# Editing a nanobody against UPF0102 protein DU000_09750

A lone histidine stands out from the alanine-rich helical face of the site on UPF0102 protein DU000_09750, a target from Pseudomonadota. Strand and loop residues complete the site, and the binder is a nanobody (VHH). Every structure here is computed, and each statement about binding reflects how a predicted interface scores, with nothing measured.

Target sequence, possibly one domain of the protein: MPAEHLTRGAAAEAAARAHLETHGLRWVASNVRYRHGELDLIMQQHDTLVFVEVRYRQSARYGGAIASVTPAKQARVRAAAAAYLQAQSAYQSMPCRFDVVAITGNDIEWLTGAF

Starting nanobody: QVQLQESGGGLVQAGGSLRLSCAASGSIADADFLTWYRQAPGKQREWVATMLGGGKVYYASSVEGRFTLSRDNAKNTVYLQMNSLKPEDTAVYYCNLDKDGKNYWGQGTQVTVSS

Predicted structure:
Amino acid sequence: MPAEHLTRGAAAEAAARAHLETHGLRWVASNVRYRHGELDLIMQQHDTLVFVEVRYRQSARYGGAIASVTPAKQARVRAAAAAYLQAQSAYQSMPCRFDVVAITGNDIEWLTGAF
Amino acid sequence: QVQLQESGGGLVQAGGSLRLSCAASGSIADADFLTWYRQAPGKQREWVATMLGGGKVYYASSVEGRFTLSRDNAKNTVYLQMNSLKPEDTAVYYCNLDKDGKNYWGQGTQVTVSS
């Protein structure tokens, strides 16, 4: 029986990953959870580790992607990223950045270095 | 409440084709995501393809170029055309509808690809 535990975010995260892969990013990990935060997608672009926050929006409005990731959420994502880097010696010296991917209808908005 | 029923699975030789159908008891025209997953015995469920509400489709790299996801809104049916099948495509295939904040699952259809 298929698991009914798959959340609404699973399809959005898969689409975001596929979109980023078509732009040359390599998948590293998904859904990494820590006590105080979680990481939706971890990708690699060349020598940069990219932490991607995936958002699904019902509205077709642009410009809302960064606003939808509150300062509190940004802090939790940064904390989770720090924990990940501390646990993953292979990545500890790599530059990193935080991107947002927002999906609205047919649109995917990819904001590099969004926070 | 939307019910989904997959059909069209079966036994096929490698290199062959199958078309899976997923019939919905309600409208799919306003779906946020339409997704196919598959699960081989003893393995975790694998994402295959997702159509966004506006019709854009993303595929897993393992099936891109061989599989085509489409829909017929008048018949409330989602399709997965599977060409150039490989033994590695052997799995139970599940369709998923993400609509109005809810996920709906079918019971699955078995696809078996013999070498």

Numbering runs sequentially along each chain and follows no antibody scheme. In the starting model, the binder's framework residues Y37, R45, W47, Y94 and W105 cover the target from P2 to A18. Binder F33 in CDR1 lies beside the helix, while CDR2 spans target H19 and the loop around target N106.

A script chooses the edits, all on the binder. Each step is compared with the baseline, the best design so far, which at first is the starting nanobody.

## Step 1: Y58->D + D98->E

With Y58->D + D98->E, predicted binding is much weaker. Binder Y58 in CDR2 covers target A15, A18, H19 and I108 and hydrogen-bonds to H19, whereas D98 in CDR3 has no lasting contact. The variant cannot be placed reliably. A short, charged aspartate probably suits that largely nonpolar patch poorly, though the edits are not separated.

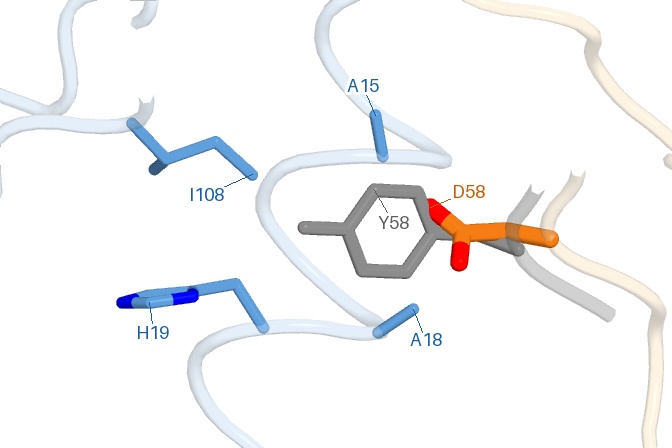
Binder Y58->D, with the old side chain gray, the new one orange, and target A15, A18, H19 and I108 blue. Only one of the repeated predictions is pictured each time, with dashes for its possible hydrogen bonds; the text follows the consensus of the predictions, so the two can differ.

## Step 2: G55->D + D98->I

The pair G55->D + D98->I scores far below the baseline. The backbone of binder G55 in CDR2 hydrogen-bonds to target N106, and the variant has no dependable placement. Glycine allows backbone angles that other residues resist, so aspartate may distort this turn. The isoleucine could also contribute.

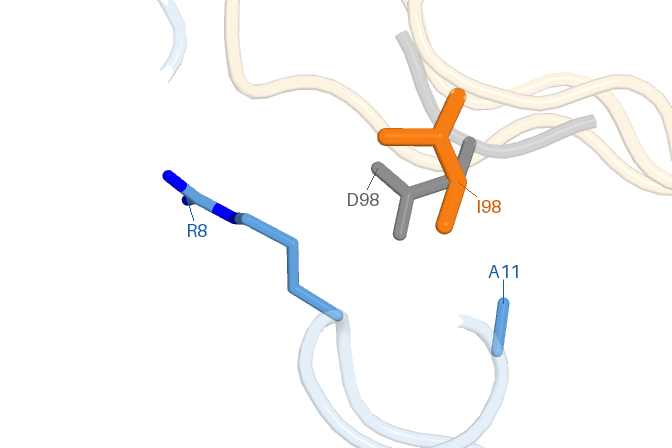
Binder D98->I with target R8 and A11.

## Step 3: Y58->H + G101->M

The modelled interface deteriorates sharply with Y58->H + G101->M, leaving the binder's position uncertain. Histidine keeps a ring but is smaller and more polar than tyrosine, and may cover target A15, A18 and I108 less well. Methionine also adds bulk in CDR3, where binder G101 only brushes target R8.

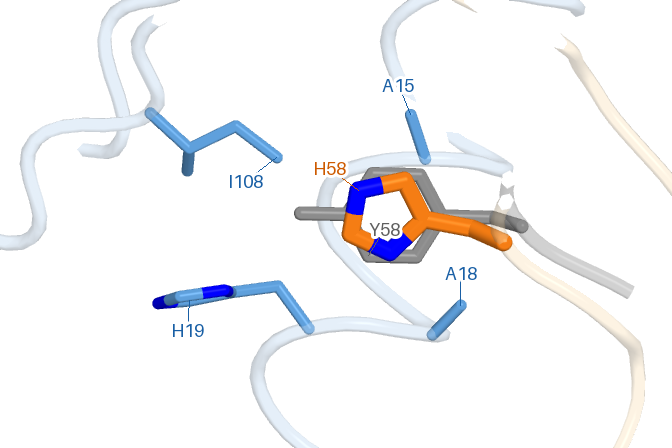
Binder Y58->H with target A15, A18, H19 and I108.

## Step 4: D32->G + N103->K

D32->G + N103->K makes the modelled interaction much weaker. In CDR1, binder D32 has no stable contact, and the glycine merely grazes target Y56. In CDR3, N103 just reaches target R8, while the lysine lies along target T7 and R8 and hydrogen-bonds to their backbone. These added contacts do not explain the loss.

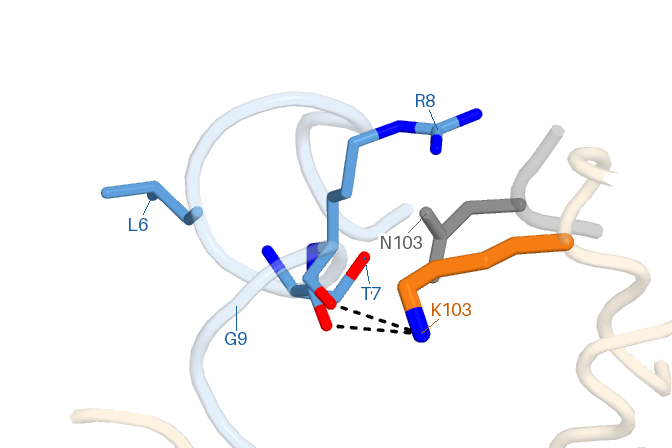
Binder N103->K with target L6, T7, R8 and G9.

## Step 5: T35->A + L52->N

Predicted binding is far weaker after T35->A + L52->N. Binder T35 in CDR1 has only a glancing contact with target A11, but L52 in CDR2 nestles against target I103, N106 and I108. No trustworthy arrangement emerges for the variant. Putting a polar amide beside the target's isoleucines is the likelier cost.

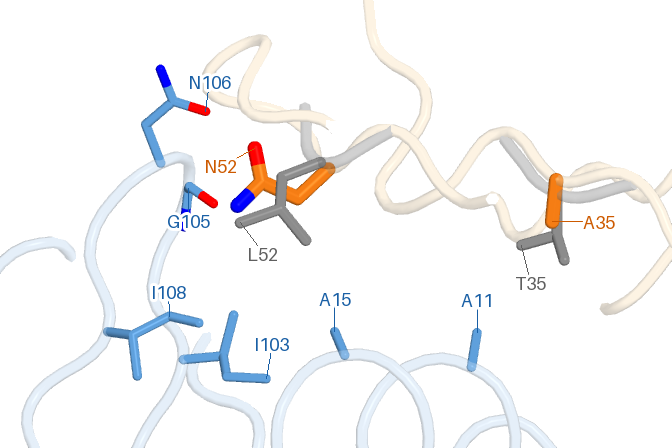
Binder L52->N + T35->A, laid onto the earlier design's pose, with target A11, A15, I103, G105, N106 and I108.

## Step 6: T50->Y + D98->Y

Together, T50->Y + D98->Y score far below the baseline and give no reliable complex. Binder T50 in CDR2 sits just within reach of target A11. There may be too little room for a tyrosine against the helix, although the second ring in CDR3 could share the blame.

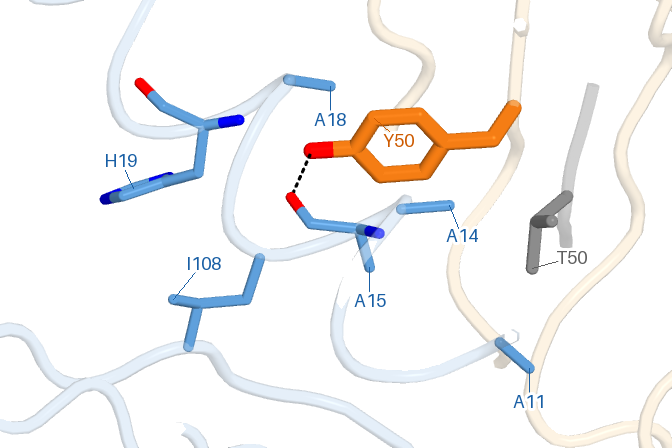
Binder T50->Y with target A11, A14, A15, A18, H19 and I108.

## Step 7: L52->Q + G54->S

The modelled interaction gets much weaker with L52->Q + G54->S, and the variant's placement is unresolved. Glutamine again puts a polar group where binder L52 meets target I103 and I108. Serine replaces a CDR2 glycine whose backbone hydrogen-bonds to target N106. The lost nonpolar contact is a plausible cause, but neither edit is tested alone.

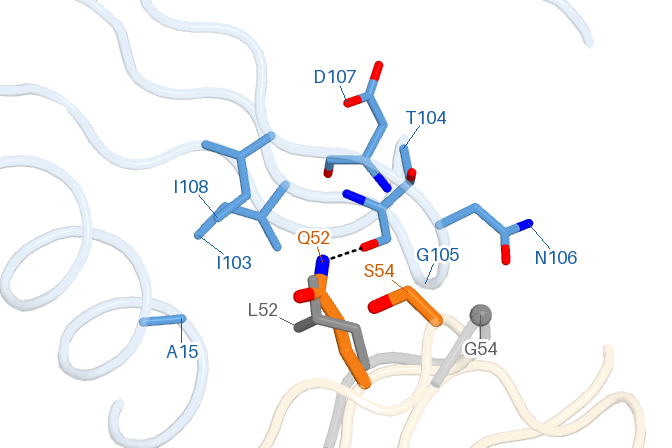
Binder L52->Q + G54->S with target A15, I103, T104, G105, N106, D107 and I108.

## Step 8: D98->Y + G101->L

D98->Y + G101->L scores below the baseline. The binder's new tyrosine rests against target R8, and the leucine skims R8 much as the glycine does, so the contacts offer no clear reason. Because this variant keeps a defined placement despite carrying Y98, the collapse in step 6 more likely comes from T50->Y.

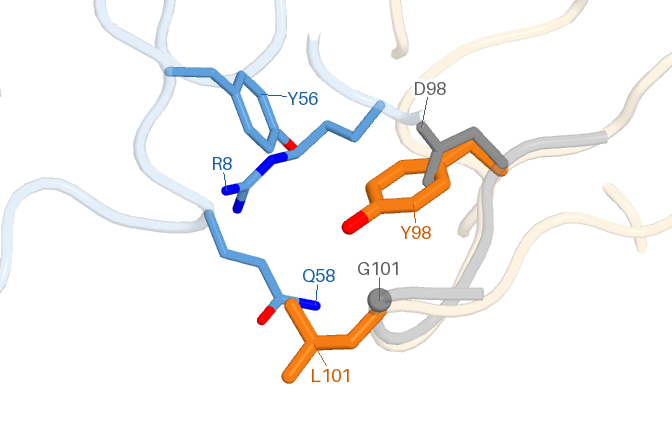
Binder D98->Y + G101->L with target R8, Y56 and Q58.

## Step 9: F33->N + D98->E

Under F33->N + D98->E, the modelled interface deteriorates badly. Binder F33 fills the space among target A11, A12, Y56 and I103, and the variant has no convincing position on the target. Asparagine lacks the ring's broad nonpolar surface, which probably matters more than lengthening the acid at binder position 98.

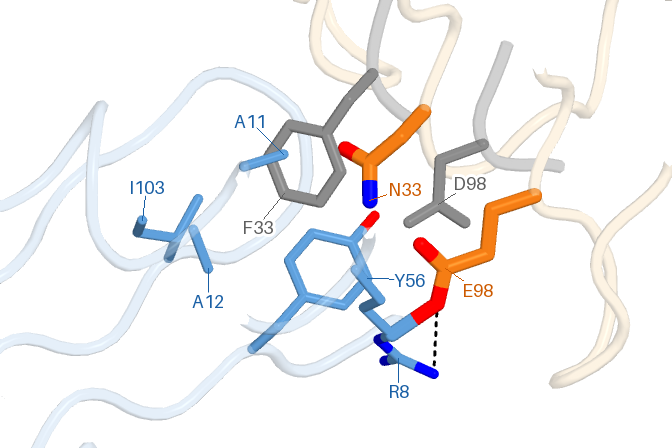
Binder F33->N + D98->E with target R8, A11, A12, Y56 and I103.

## Step 10: L52->V + D98->N

L52->V + D98->N leaves predicted binding much weaker, with no dependable model of the complex. Valine is nonpolar like leucine, but shorter and branched closer to the backbone. If it is responsible, binder position 52 needs reach and shape as well as hydrophobicity to meet target I103, N106 and I108. The lost charge in CDR3 remains another possibility.

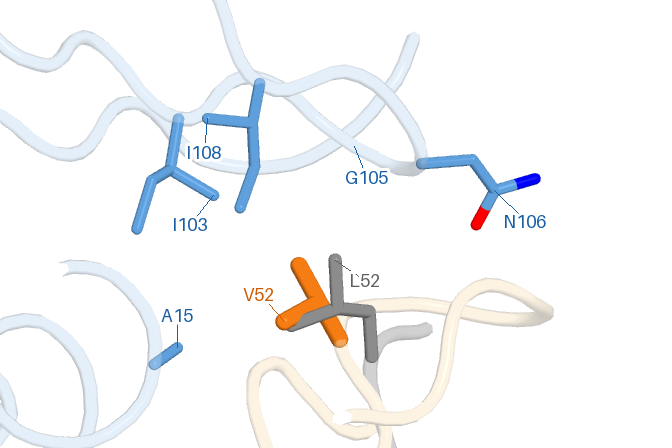
Binder L52->V with target A15, I103, G105, N106 and I108.

## Step 11: V57->T + N103->D

For V57->T + N103->D, the modelled interaction gets weaker. Binder position 57 in CDR2 makes no lasting contact either way, and the faint contact of position 103 shifts from target R8 to L6. Binder G53 and G54 gain backbone hydrogen bonds with the backbone of target G105. The contacts leave the decline unexplained.

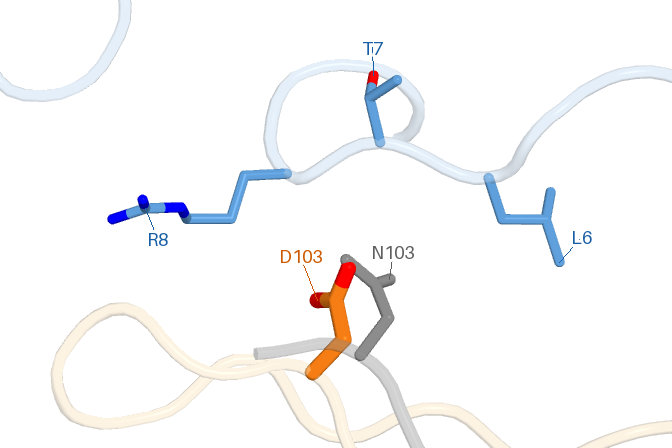
Binder N103->D with target L6, T7 and R8.

## Step 12: L52->S + N103->E

The variant L52->S + N103->E scores far below the baseline and cannot be positioned with confidence. Small, polar serine would leave target I103 and I108 uncovered, while glutamate adds a charge at the edge of the interface. Several different replacements of binder L52 now accompany large losses, which points to the leucine even without a single-edit comparison.

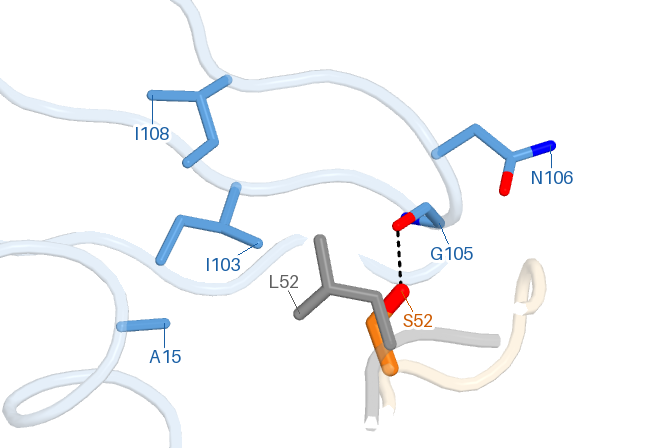
Binder L52->S with target A15, I103, G105, N106 and I108.

## Step 13: T50->F + N103->W

Predicted binding becomes much weaker with T50->F + N103->W, and no settled complex results. Large rings replace binder residues that only graze target A11 and R8. As in step 6, an aromatic at binder position 50 may crowd the helix, though the tryptophan could interfere too. The starting nanobody is still the baseline.

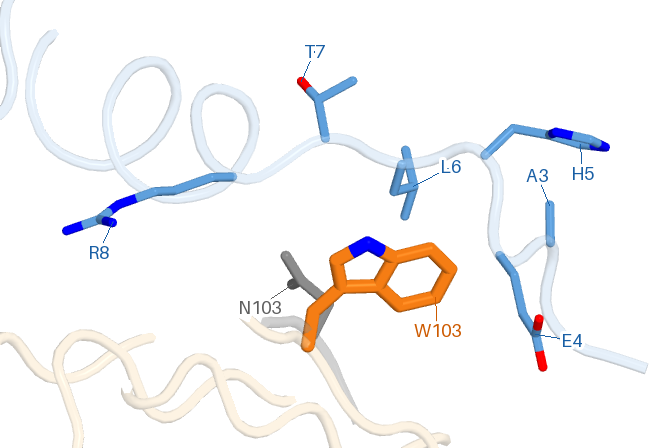
Binder N103->W, laid onto the earlier design's pose, with target A3, E4, H5, L6, T7 and R8.

## Step 14: G53->S + D98->E

With G53->S + D98->E, the modelled interface improves. Serine in CDR2 keeps the glycine's light touch on target G105. Glutamate, one carbon longer than aspartate, just reaches target G9 and A11, while binder R45 loses its packing against target P2 and L6.

The extra reach may help, but these small changes do not settle which edit matters. Since D98->E is tolerated here, Y58->D and F33->N become likelier causes of the losses in steps 1 and 9. Both edits enter the baseline.

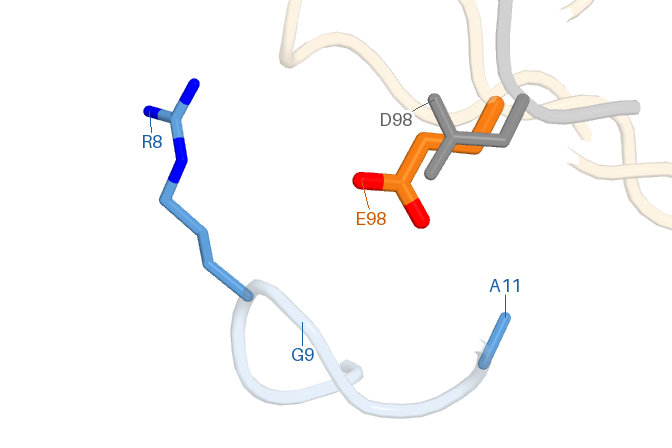
Binder D98->E with target R8, G9 and A11.

## Step 15: S53->Y + Y58->M

S53->Y + Y58->M scores above the new baseline. The binder's Y53 lies against target Q58 and G105, where serine only brushes G105. Binder M58 still covers target A15, A18, H19 and I108, without the hydrogen bond to H19. Elsewhere, the backbone of binder D30 gains a hydrogen bond to target Q58, and binder K56 settles against target N106.

The bond to H19 therefore appears dispensable. Nonpolar coverage at binder position 58 would fit the results for tyrosine, methionine, aspartate and histidine alike, although the gain itself may come from Y53. Both edits are carried forward.

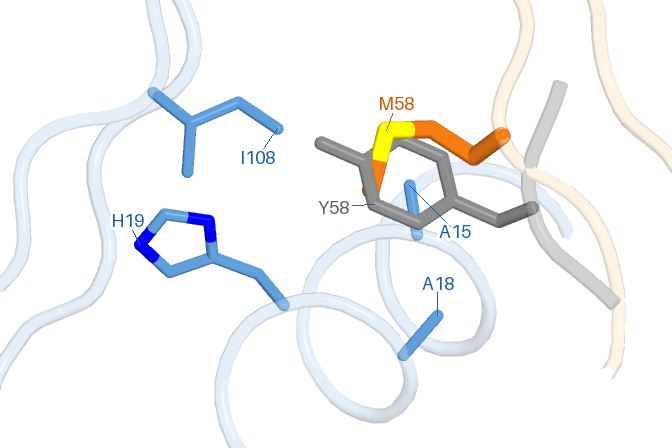
Binder Y58->M with target A15, A18, H19 and I108.

## Step 16: L52->V + Y53->G

The modelled interaction gets far weaker after L52->V + Y53->G. In the baseline, binder L52 contacts target N106 and I108, and Y53 covers target Q58 and G105. The variant has no reliable placement. Earlier designs hold their position with glycine at 53, so suspicion falls mainly on the valine, as in step 10.

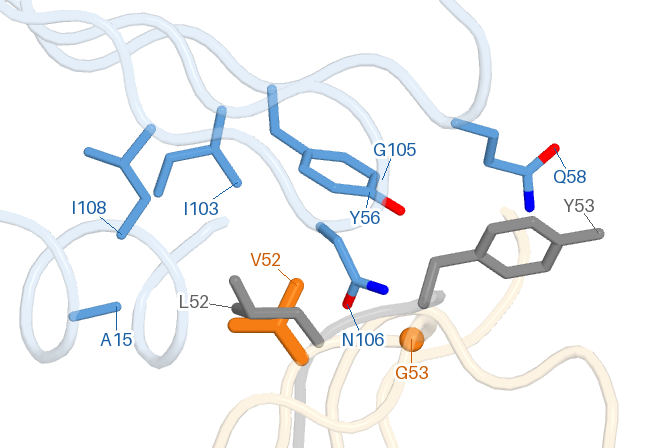
Binder L52->V + Y53->G with target A15, Y56, Q58, I103, G105, N106 and I108.

## Step 17: D32->I + Y53->Q

Predicted binding is weaker with D32->I + Y53->Q. In this baseline, binder D32 leans on target Y56 and hydrogen-bonds to target Y56 and Q58. Isoleucine touches both, but its side chain cannot form those bonds. Glutamine only skims target Q58 and G105, and binder D30 loses its backbone bond to Q58. Binder L52 regains target I103, apparently too little to offset the lost bonds and ring contact.

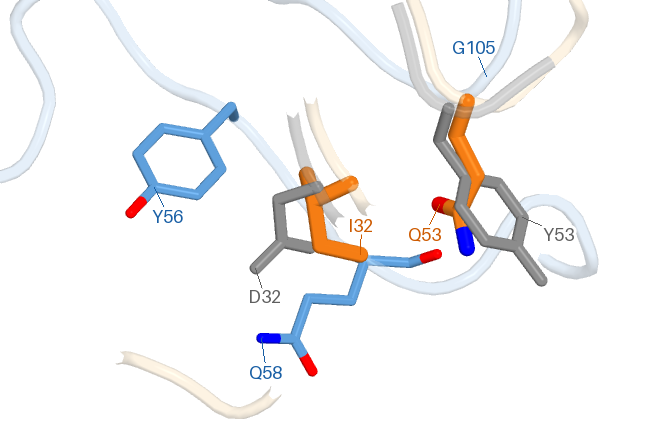
Binder D32->I + Y53->Q with target Y56, Q58 and G105.

## Step 18: T50->F + N103->W

On the updated baseline, T50->F + N103->W again scores far below its parent. Binder T50 lightly contacts target A11, and N103 brushes target T7 and R8. With the rings in place, the binder's position is once more uncertain. If crowding is the cause, the edits adopted since step 13 do not relieve it.

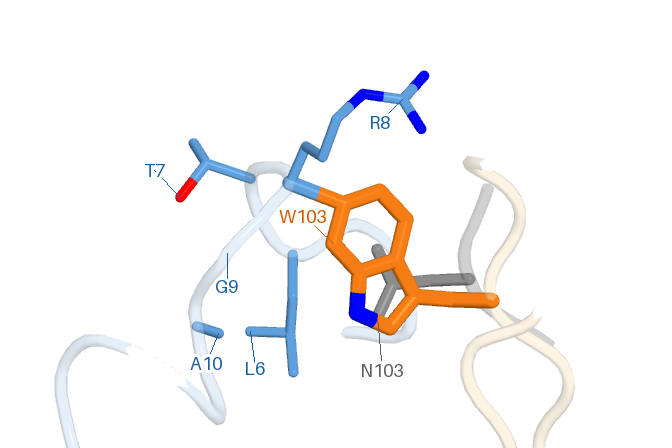
Binder N103->W with target L6, T7, R8, G9 and A10.

## Step 19: D30->N + G54->L

D30->N + G54->L makes the modelled interaction stronger. Binder L54 keeps the backbone hydrogen bond to target N106 and adds side-chain contact with target G105 and N106. In CDR1, N30 only grazes target Q58, losing the backbone bond that D30 makes. Binder E98 gains a hydrogen bond to the backbone of target A11, while L52 loses contact with target I108.

Fuller coverage of the target loop is a plausible source of the gain, though the edits are not separated. Glycine is evidently not required at binder position 54, which makes L52->Q the likelier problem in step 7. Both edits are kept.

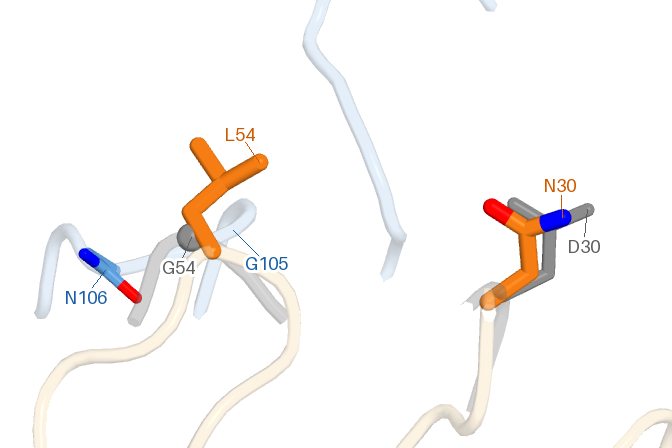
Binder G54->L + D30->N with target G105 and N106.

## The final design

The step 19 design is the best overall. It carries D30->N + G53->Y + G54->L + Y58->M + D98->E, scores far above the start and has a confidently predicted interface.

Final nanobody: QVQLQESGGGLVQAGGSLRLSCAASGSIANADFLTWYRQAPGKQREWVATMLYLGKVMYASSVEGRFTLSRDNAKNTVYLQMNSLKPEDTAVYYCNLEKDGKNYWGQGTQVTVSS

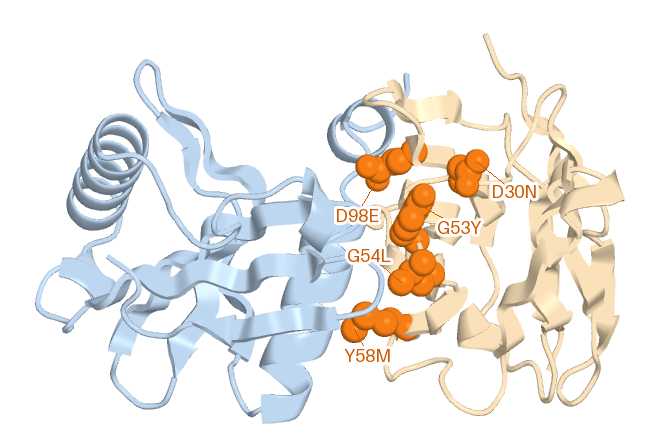
The final complex, with the target pale blue, the binder pale orange and side chains that differ from the start as orange spheres.

## What the predictions favor

The predictions favor nonpolar coverage of the target's helix. Binder F33 supplies a ring against target A11, A12 and Y56, and position 58 suits methionine or tyrosine over target A15, A18, H19 and I108. In the framework, W47 covers target A14 and A18, Y37 hydrogen-bonds to the backbone of target A10, and R45, Y94 and W105 surround target L6. These framework residues are never varied.

At the target's G105 and N106 loop, the favored binder keeps L52, adds tyrosine at 53 and leucine at 54, and hydrogen-bonds to N106 through the backbone of positions 54 to 56. Acids appear useful where they reach a partner, as binder D32 does with target Y56 and Q58, and E98 with the backbone of target A11.

The models disfavor shorter or polar replacements for binder L52, asparagine at 33, aspartate or histidine at 58, rings at 50 and aspartate at 55. No replacement tried at 101 or 103 comes with a gain, even when it adds contacts. Because every step changes two residues, each of these preferences remains an inference.